# Mutating a nanobody against a HicB-like antitoxin

The starting design is a nanobody (VHH) that lies against a helical surface and the neighboring loops of a bacterial HicB-like antitoxin domain-containing protein. Every structure here, and every gain or loss in binding, is a computational estimate rather than a measurement.

Target sequence: MKRFKQNIYQYTAIFELNEDGGYTVTIPALPGLVTEGKNLLEARKMAIDAISCYIEGLKKIKQEIPKETEVAQMRLTVKV

Starting nanobody: EVQLVESGGGLVQAGGSLRLSCVASGIESKFIFAAWYRQPPGNERDWVATIYHKYYAAADSVKGRFTVSRDNAKNTLYLQMNSLEPEDTATYYCWDFGKSIWGQGTLVTVSS

This is the structural model for those sequences.
Amino acid sequence: MKRFKQNIYQYTAIFELNEDGGYTVTIPALPGLVTEGKNLLEARKMAIDAISCYIEGLKKIKQEIPKETEVAQMRLTVKV
Amino acid sequence: EVQLVESGGGLVQAGGSLRLSCVASGIESKFIFAAWYRQPPGNERDWVATIYHKYYAAADSVKGRFTVSRDNAKNTLYLQMNSLEPEDTATYYCWDFGKSIWGQGTLVTVSS
């Protein structure tokens, strides 16, 4: 199936429950990006908007758009 | 909640200088990727200058006259404005691309 040509960017987002019962979102590949939402749905929307704005800002100053490398997540248990 | 607060605006004569500050509160900001915008009376908000890591860019109308800098220890973004002209009269806003928020703005008036 043919799609309209678009610039599609994919980034891993980390959602962490915050003290207000909502989520704080960070994007490892986009330094300094931090946003939040009252619930998971809003946090996702805010993150997408923030990513879009971040990328457009980089384009305006003709900077290379960061590409995410392969990402893995793992829960580690440490006894101290 | 994160807030950005601009300060340092005021009345200045043409040819003068002014330094604006933008302080982040609520969540510590490093201003890794940030910008200044301005809104002249009765007009739309225009891009002024951007800083990204150690790189910066500025609109042609302010190039060579305005400089953006940051002080990570004080969580503050600066706009140094030199050789001010009446056309620089506007409300100036800071923007943090990492947090996607605007400040309240600070008014700069340049008289001839």

Residues are numbered sequentially along each chain, not by an antibody scheme. The nanobody's Phe33 (CDR1), Trp95 and Phe97 (CDR3) together cover target Cys53, Tyr54, Gly57 and Leu58. Its CDR2 residues Thr50, Tyr52, Tyr55 and Ala57 gather around target Ile61 and Gln63, and framework Trp47 meets target Lys60. Nanobody Ile32 and His53 touch target Pro31, while Gly98 makes a backbone-to-backbone hydrogen bond with target Val34.

Mutations always refer to the nanobody. Each variant is built on, and compared with, the template: the best design so far.

## 1. F33Y and F97Y

F33Y with F97Y is flagged as a predicted affinity loss. In the template, these rings cover the target helix from Cys53 to Leu58. Added hydroxyls may be costly to bury there, but the variant has no reliable pose to confirm this.

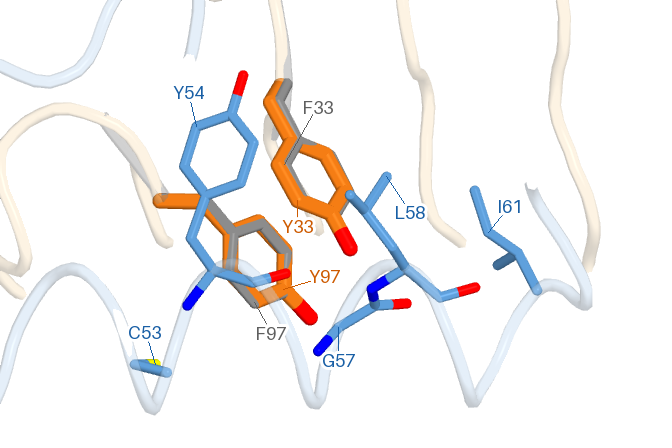
F33Y and F97Y overlaid on the template's pose near target Cys53, Tyr54 and Leu58, with old side chains gray, new ones orange and target residues blue. Throughout, dashed lines are the polar contacts of just the one model drawn; the text counts only contacts that most of the models share.

## 2. I32R and F33I

The I32R, F33I variant is predicted to bind more weakly than the template. A charge replaces the hydrocarbon touching target Pro31, and a shorter, branched side chain replaces the ring against target Tyr54. Either could disturb nonpolar contact, though the new arrangement is uncertain.

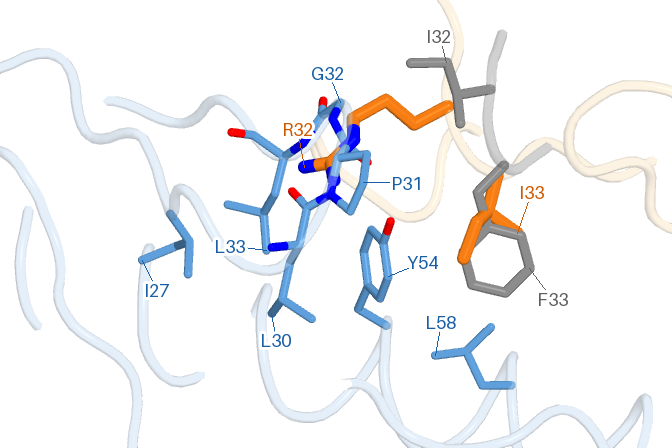
I32R and F33I overlaid on the template's pose near target Pro31, Tyr54 and Leu58.

## 3. Y52F and Y55W

With Y52F and Y55W, predicted binding goes down. Tyr52, which lies against target Leu58, Ile61 and Gln63, loses its hydroxyl, while Tyr55, beside target Gln63, becomes bulkier. Both stay aromatic, yet the variant cannot be placed with confidence.

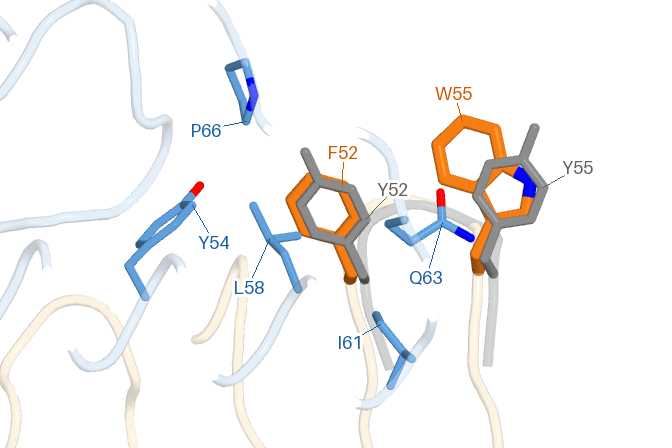
Y52F and Y55W near target Leu58, Ile61 and Gln63.

## 4. Y52F, F97Y, G98A and S100G

When Y52F, F97Y, G98A and S100G are modeled together, the complex is destabilized. Besides the two aromatic swaps, a methyl is added at Gly98, whose backbone pairs with target Val34, and Ser100 loses the side chain that grazes target Ala50. With the pose in doubt, no single cause stands out.

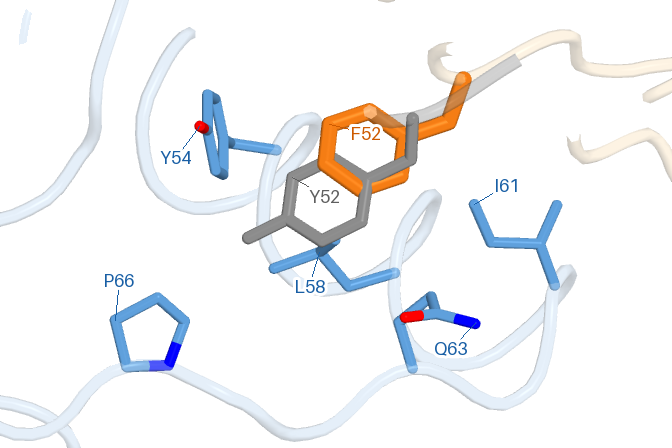
Y52F near target Leu58, Ile61 and Gln63.

## 5. F33W and F97Y

According to the model, F33W with F97Y likely diminishes binding. Tryptophan may crowd the target helix at Tyr54, Gly57 and Leu58, although no dependable pose shows it. F97Y has now appeared in three less favored variants, but never alone.

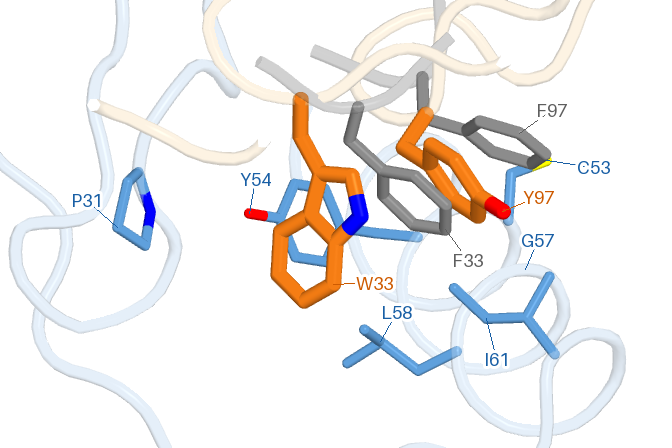
F33W and F97Y near target Cys53, Tyr54, Gly57 and Leu58.

## 6. I32S, F33L, Y55D and G98P

I32S, F33L, Y55D and G98P together signal a predicted affinity loss. The first three shrink side chains touching target Pro31, Tyr54 and Gln63, respectively. Proline has no backbone NH and could disrupt the pairing with target Val34, but the docking is too uncertain to tell.

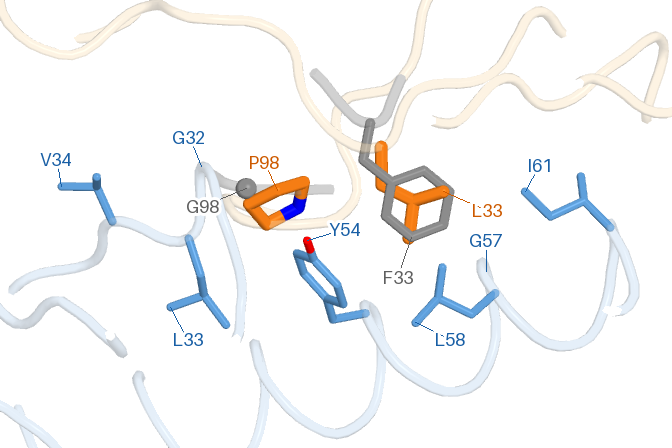
F33L and G98P near target Val34, Tyr54 and Leu58.

## 7. F33R and S100L

For the F33R, S100L variant, computed binding is weaker than the template's. Arginine brings a charge to the largely nonpolar patch around target Leu58, a plausible mismatch, while leucine adds bulk near target Ala50. Neither side chain's new contacts can be established.

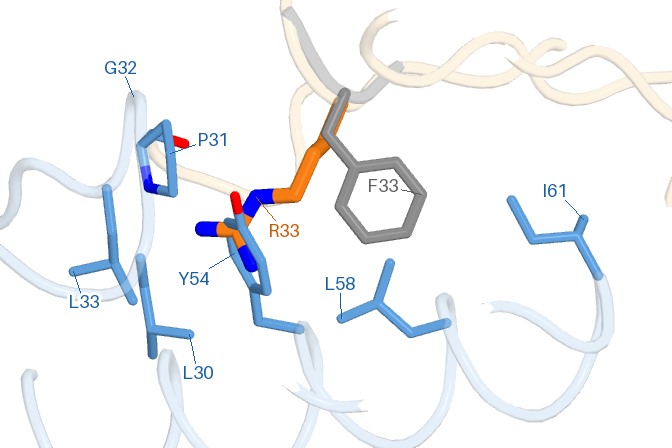
F33R overlaid on the template's pose near target Tyr54, Leu58 and Ile61.

## 8. Y55K and S100Q

Predicted binding falls with Y55K and S100Q. Flexible polar side chains replace the ring beside target Gln63 and the small serine near target Ala50. No convincing pose emerges, so the loss goes unexplained.

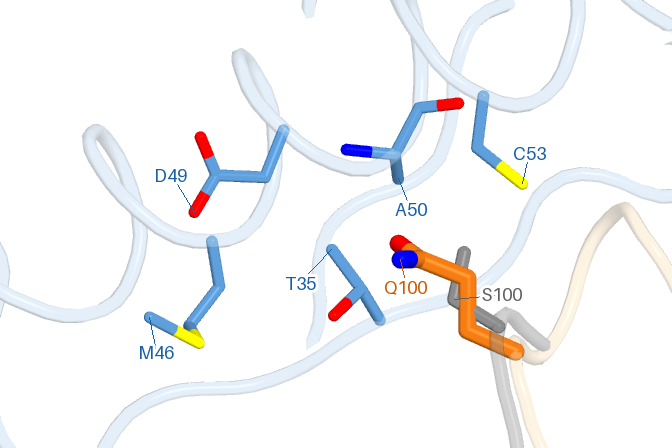
S100Q near target Thr35, Met46 and Ala50.

## 9. I32L, F33V, Y52K and H53G

Modeling I32L, F33V, Y52K and H53G gives a less stable complex. Both contacts with target Pro31 are altered, and the two rings against target Leu58 are removed. Lost nonpolar coverage is a reasonable guess, though the placement is again unreliable.

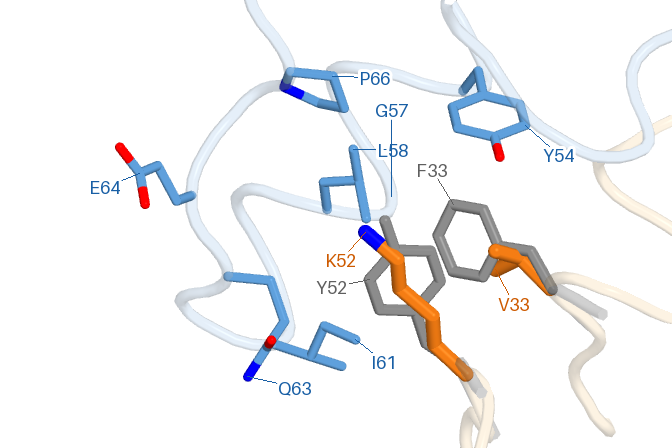
Y52K and F33V overlaid on the template's pose near target Tyr54, Leu58 and Ile61.

## 10. F31L and Y56I

The model suggests that F31L with Y56I enhances binding. Neither position, in CDR1 and CDR2 respectively, touches the target consistently before or after. Nanobody Trp47 does gain contact with target Ile61, so the smaller side chains may act indirectly, by changing how the nanobody settles. This variant becomes the template.

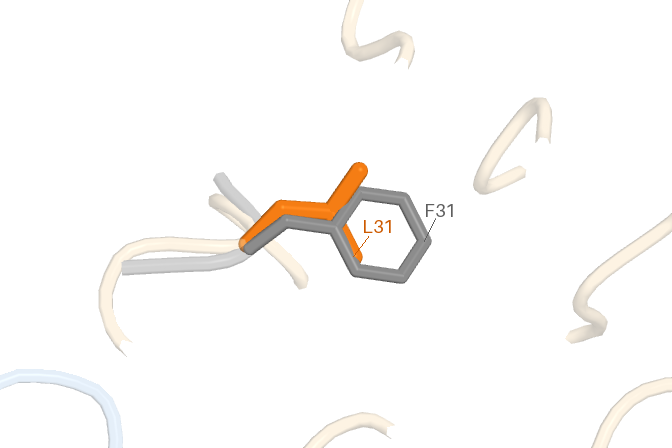
F31L, with no target residue close enough to be drawn.

## 11. F33L, Y55K, A57G and S100R

F33L, Y55K, A57G and S100R are flagged as a large predicted affinity gain. Where Ser100 only grazed target Ala50, Arg100 hydrogen-bonds to target Thr35 and the backbone of Met46, and lies along Ala50 and Cys53. Arginine suits such a site, with a long hydrocarbon stem and a tip rich in hydrogen-bond donors.

Nanobody Lys55 keeps the tyrosine's contacts with target Ile61 and Gln63 and adds a hydrogen bond to the backbone of target Lys62. Nanobody Leu33 preserves the contacts with target Tyr54, Gly57 and Leu58. In exchange, A57G loosens contact with target Ile61, and nanobody Phe97 leaves target Tyr54.

The new hydrogen bonds plausibly drive the gain, but no mutation is isolated. F33L and Y55K both appeared in earlier predicted losses, so context matters. All four are carried forward.

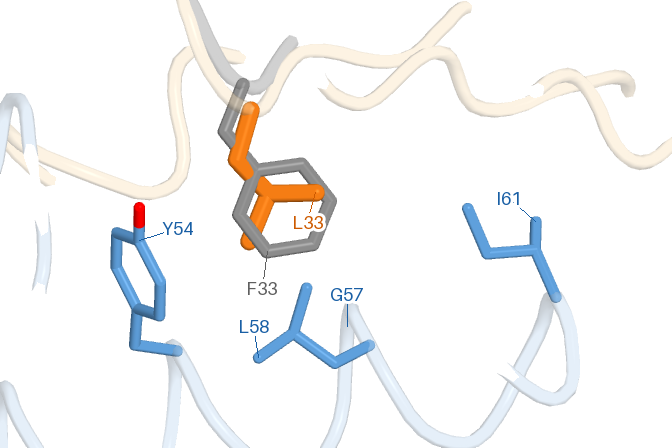
F33L near target Tyr54, Gly57, Leu58 and Ile61.

## 12. E28N and K99R

The E28N, K99R variant is predicted to bind more strongly than the template. In CDR3, Lys99 only brushed target Gly32 and Val34, whereas Arg99 rests against Val34, perhaps helped by its broad, flat tip. Nanobody Ile32 also picks up target Gly32. Position 28, in CDR1, has no lasting contact with either side chain. Both mutations join the template.

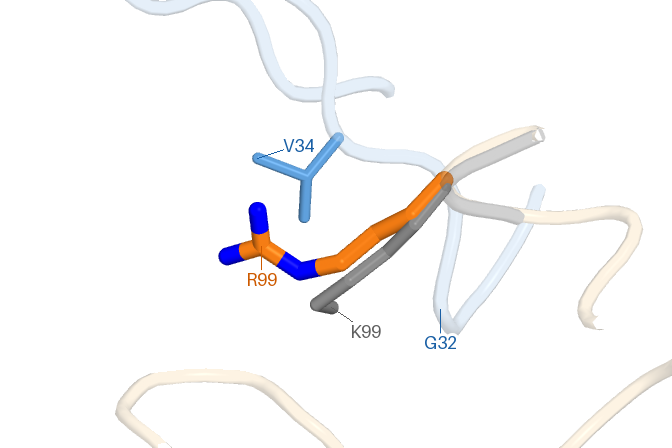
K99R near target Gly32 and Val34.

## 13. S29L, K30E, K54E and A58Y

With S29L and K30E in CDR1, and K54E and A58Y in CDR2, predicted binding goes up. None of these positions holds a steady target contact, before or after. Nanobody Tyr52 shifts from target Tyr54 to Ile61, and nanobody Ile32 loses target Pro31 and Gly32. These contacts do not explain the gain; altered loop shape or surface charge might. The template takes on all four mutations.

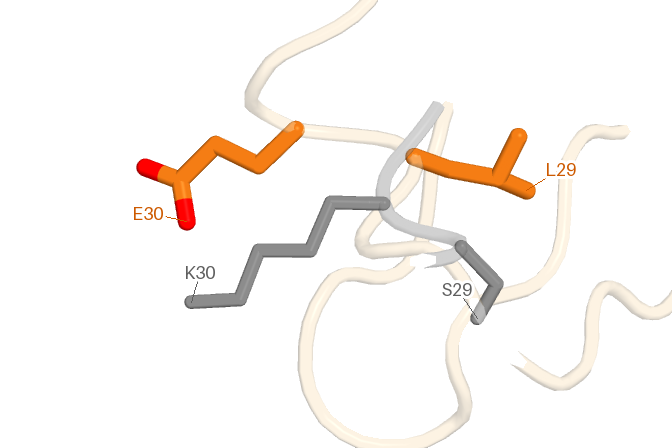
S29L and K30E, with the previous nanobody overlaid on the new pose and no target residue close enough to be drawn.

## 14. L31I and L33G

When L31I and L33G are modeled, the complex is greatly destabilized. Position 31 stays clear of the interface, but glycine at 33 gives up leucine's contacts with target Tyr54, Gly57 and Leu58, probably leaving a gap over the helix.

Elsewhere, nanobody Tyr52, Phe97 and Arg99 lose target Ile61, Cys53 and Val34, respectively. Nanobody Ile32 regains target Pro31 and Gly32, and Tyr52 hydrogen-bonds to target Tyr54, but these evidently do not compensate. The template is unchanged.

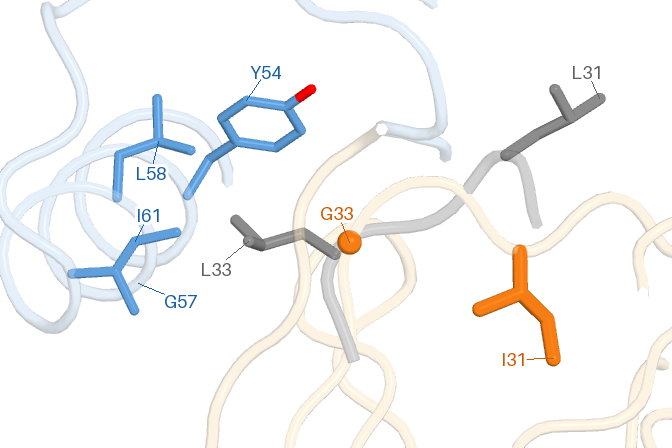
L31I and L33G, shown with target Tyr54, Gly57, Leu58 and Ile61.

## 15. L33F, Y52D, G57P and R99A

By the model's account, L33F, Y52D, G57P and R99A likely diminish binding sharply. Position 33 regains its original ring, aspartate brings a charge where tyrosine covered target Leu58 and Ile61, proline constrains the backbone near target Lys60, and alanine removes the long side chain against target Val34. The last three are plausible liabilities, but no trustworthy pose is available to check. The template stands.

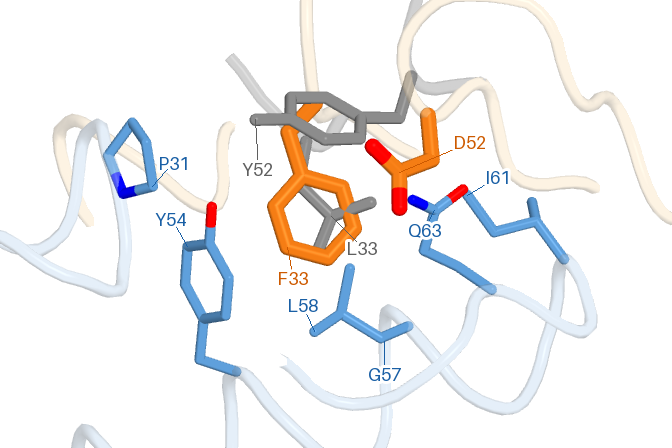
L33F and Y52D overlaid on the template's pose near target Tyr54, Leu58 and Ile61.

## 16. G98N and R100H

G98N with R100H registers as a large predicted affinity loss. Asn98 keeps the backbone bond to target Val34 and adds contact with target Gly32, while nanobody Phe97 regains target Tyr54. His100, however, touches only target Ala50. Arginine's hydrogen bonds to target Thr35 and Met46 disappear, along with its contacts with Asp49 and Cys53. Histidine's shorter reach is the likelier cause, and neither mutation is kept.

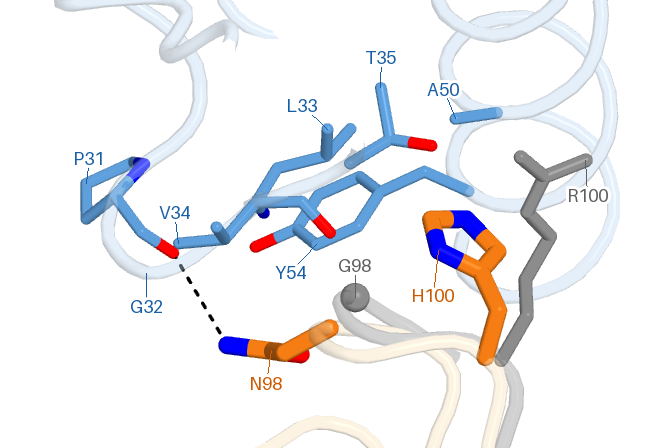
G98N and R100H near target Gly32, Val34, Thr35 and Ala50.

## The final design and what the target favors

Variant 13 is the best overall, with a confidently modeled interface and much stronger predicted binding than the start. It combines the mutations of variants 10 through 13.

Final nanobody: EVQLVESGGGLVQAGGSLRLSCVASGINLELILAAWYRQPPGNERDWVATIYHEKIGYADSVKGRFTVSRDNAKNTLYLQMNSLEPEDTATYYCWDFGRRIWGQGTLVTVSS

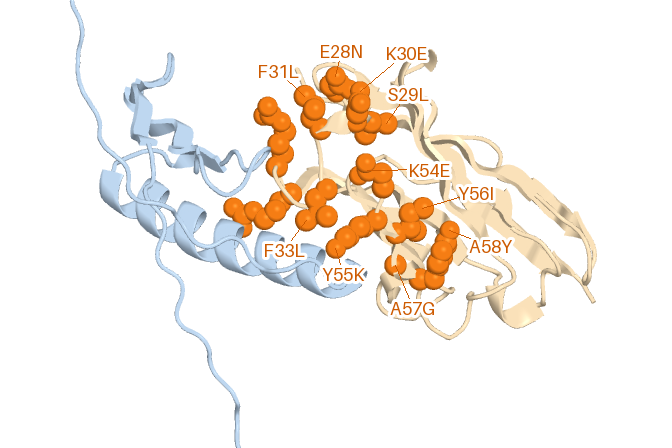
The final complex, with the target pale blue, the nanobody pale orange and side chains that differ from the start as orange spheres.

The predictions favor nonpolar coverage of the target helix from Cys53 to Ile61. On the nanobody, that means a hydrophobic side chain such as leucine at 33, with the aromatic Trp47, Tyr52 and Phe97 retained, and Thr50 beside target Ile61. Lys55 also rests on target Ile61, although its hydrogen bond from variant 11 is absent from the final interface.

In CDR3, they favor Gly98 pairing its backbone with target Val34, Arg99 lying against the same residue, and especially a long hydrogen-bond donor, arginine, at 100 to reach target Thr35 and the Met46 backbone. Contact with target Pro31 appears dispensable, and loop positions outside the interface can still matter.

They argue against stripping the side chain from nanobody position 33 or shortening Arg100. More tentatively, they disfavor charges at 33 or 52, tyrosine at 97, and proline at 57 or 98. Because every variant combines mutations, each of these single-position preferences remains an inference.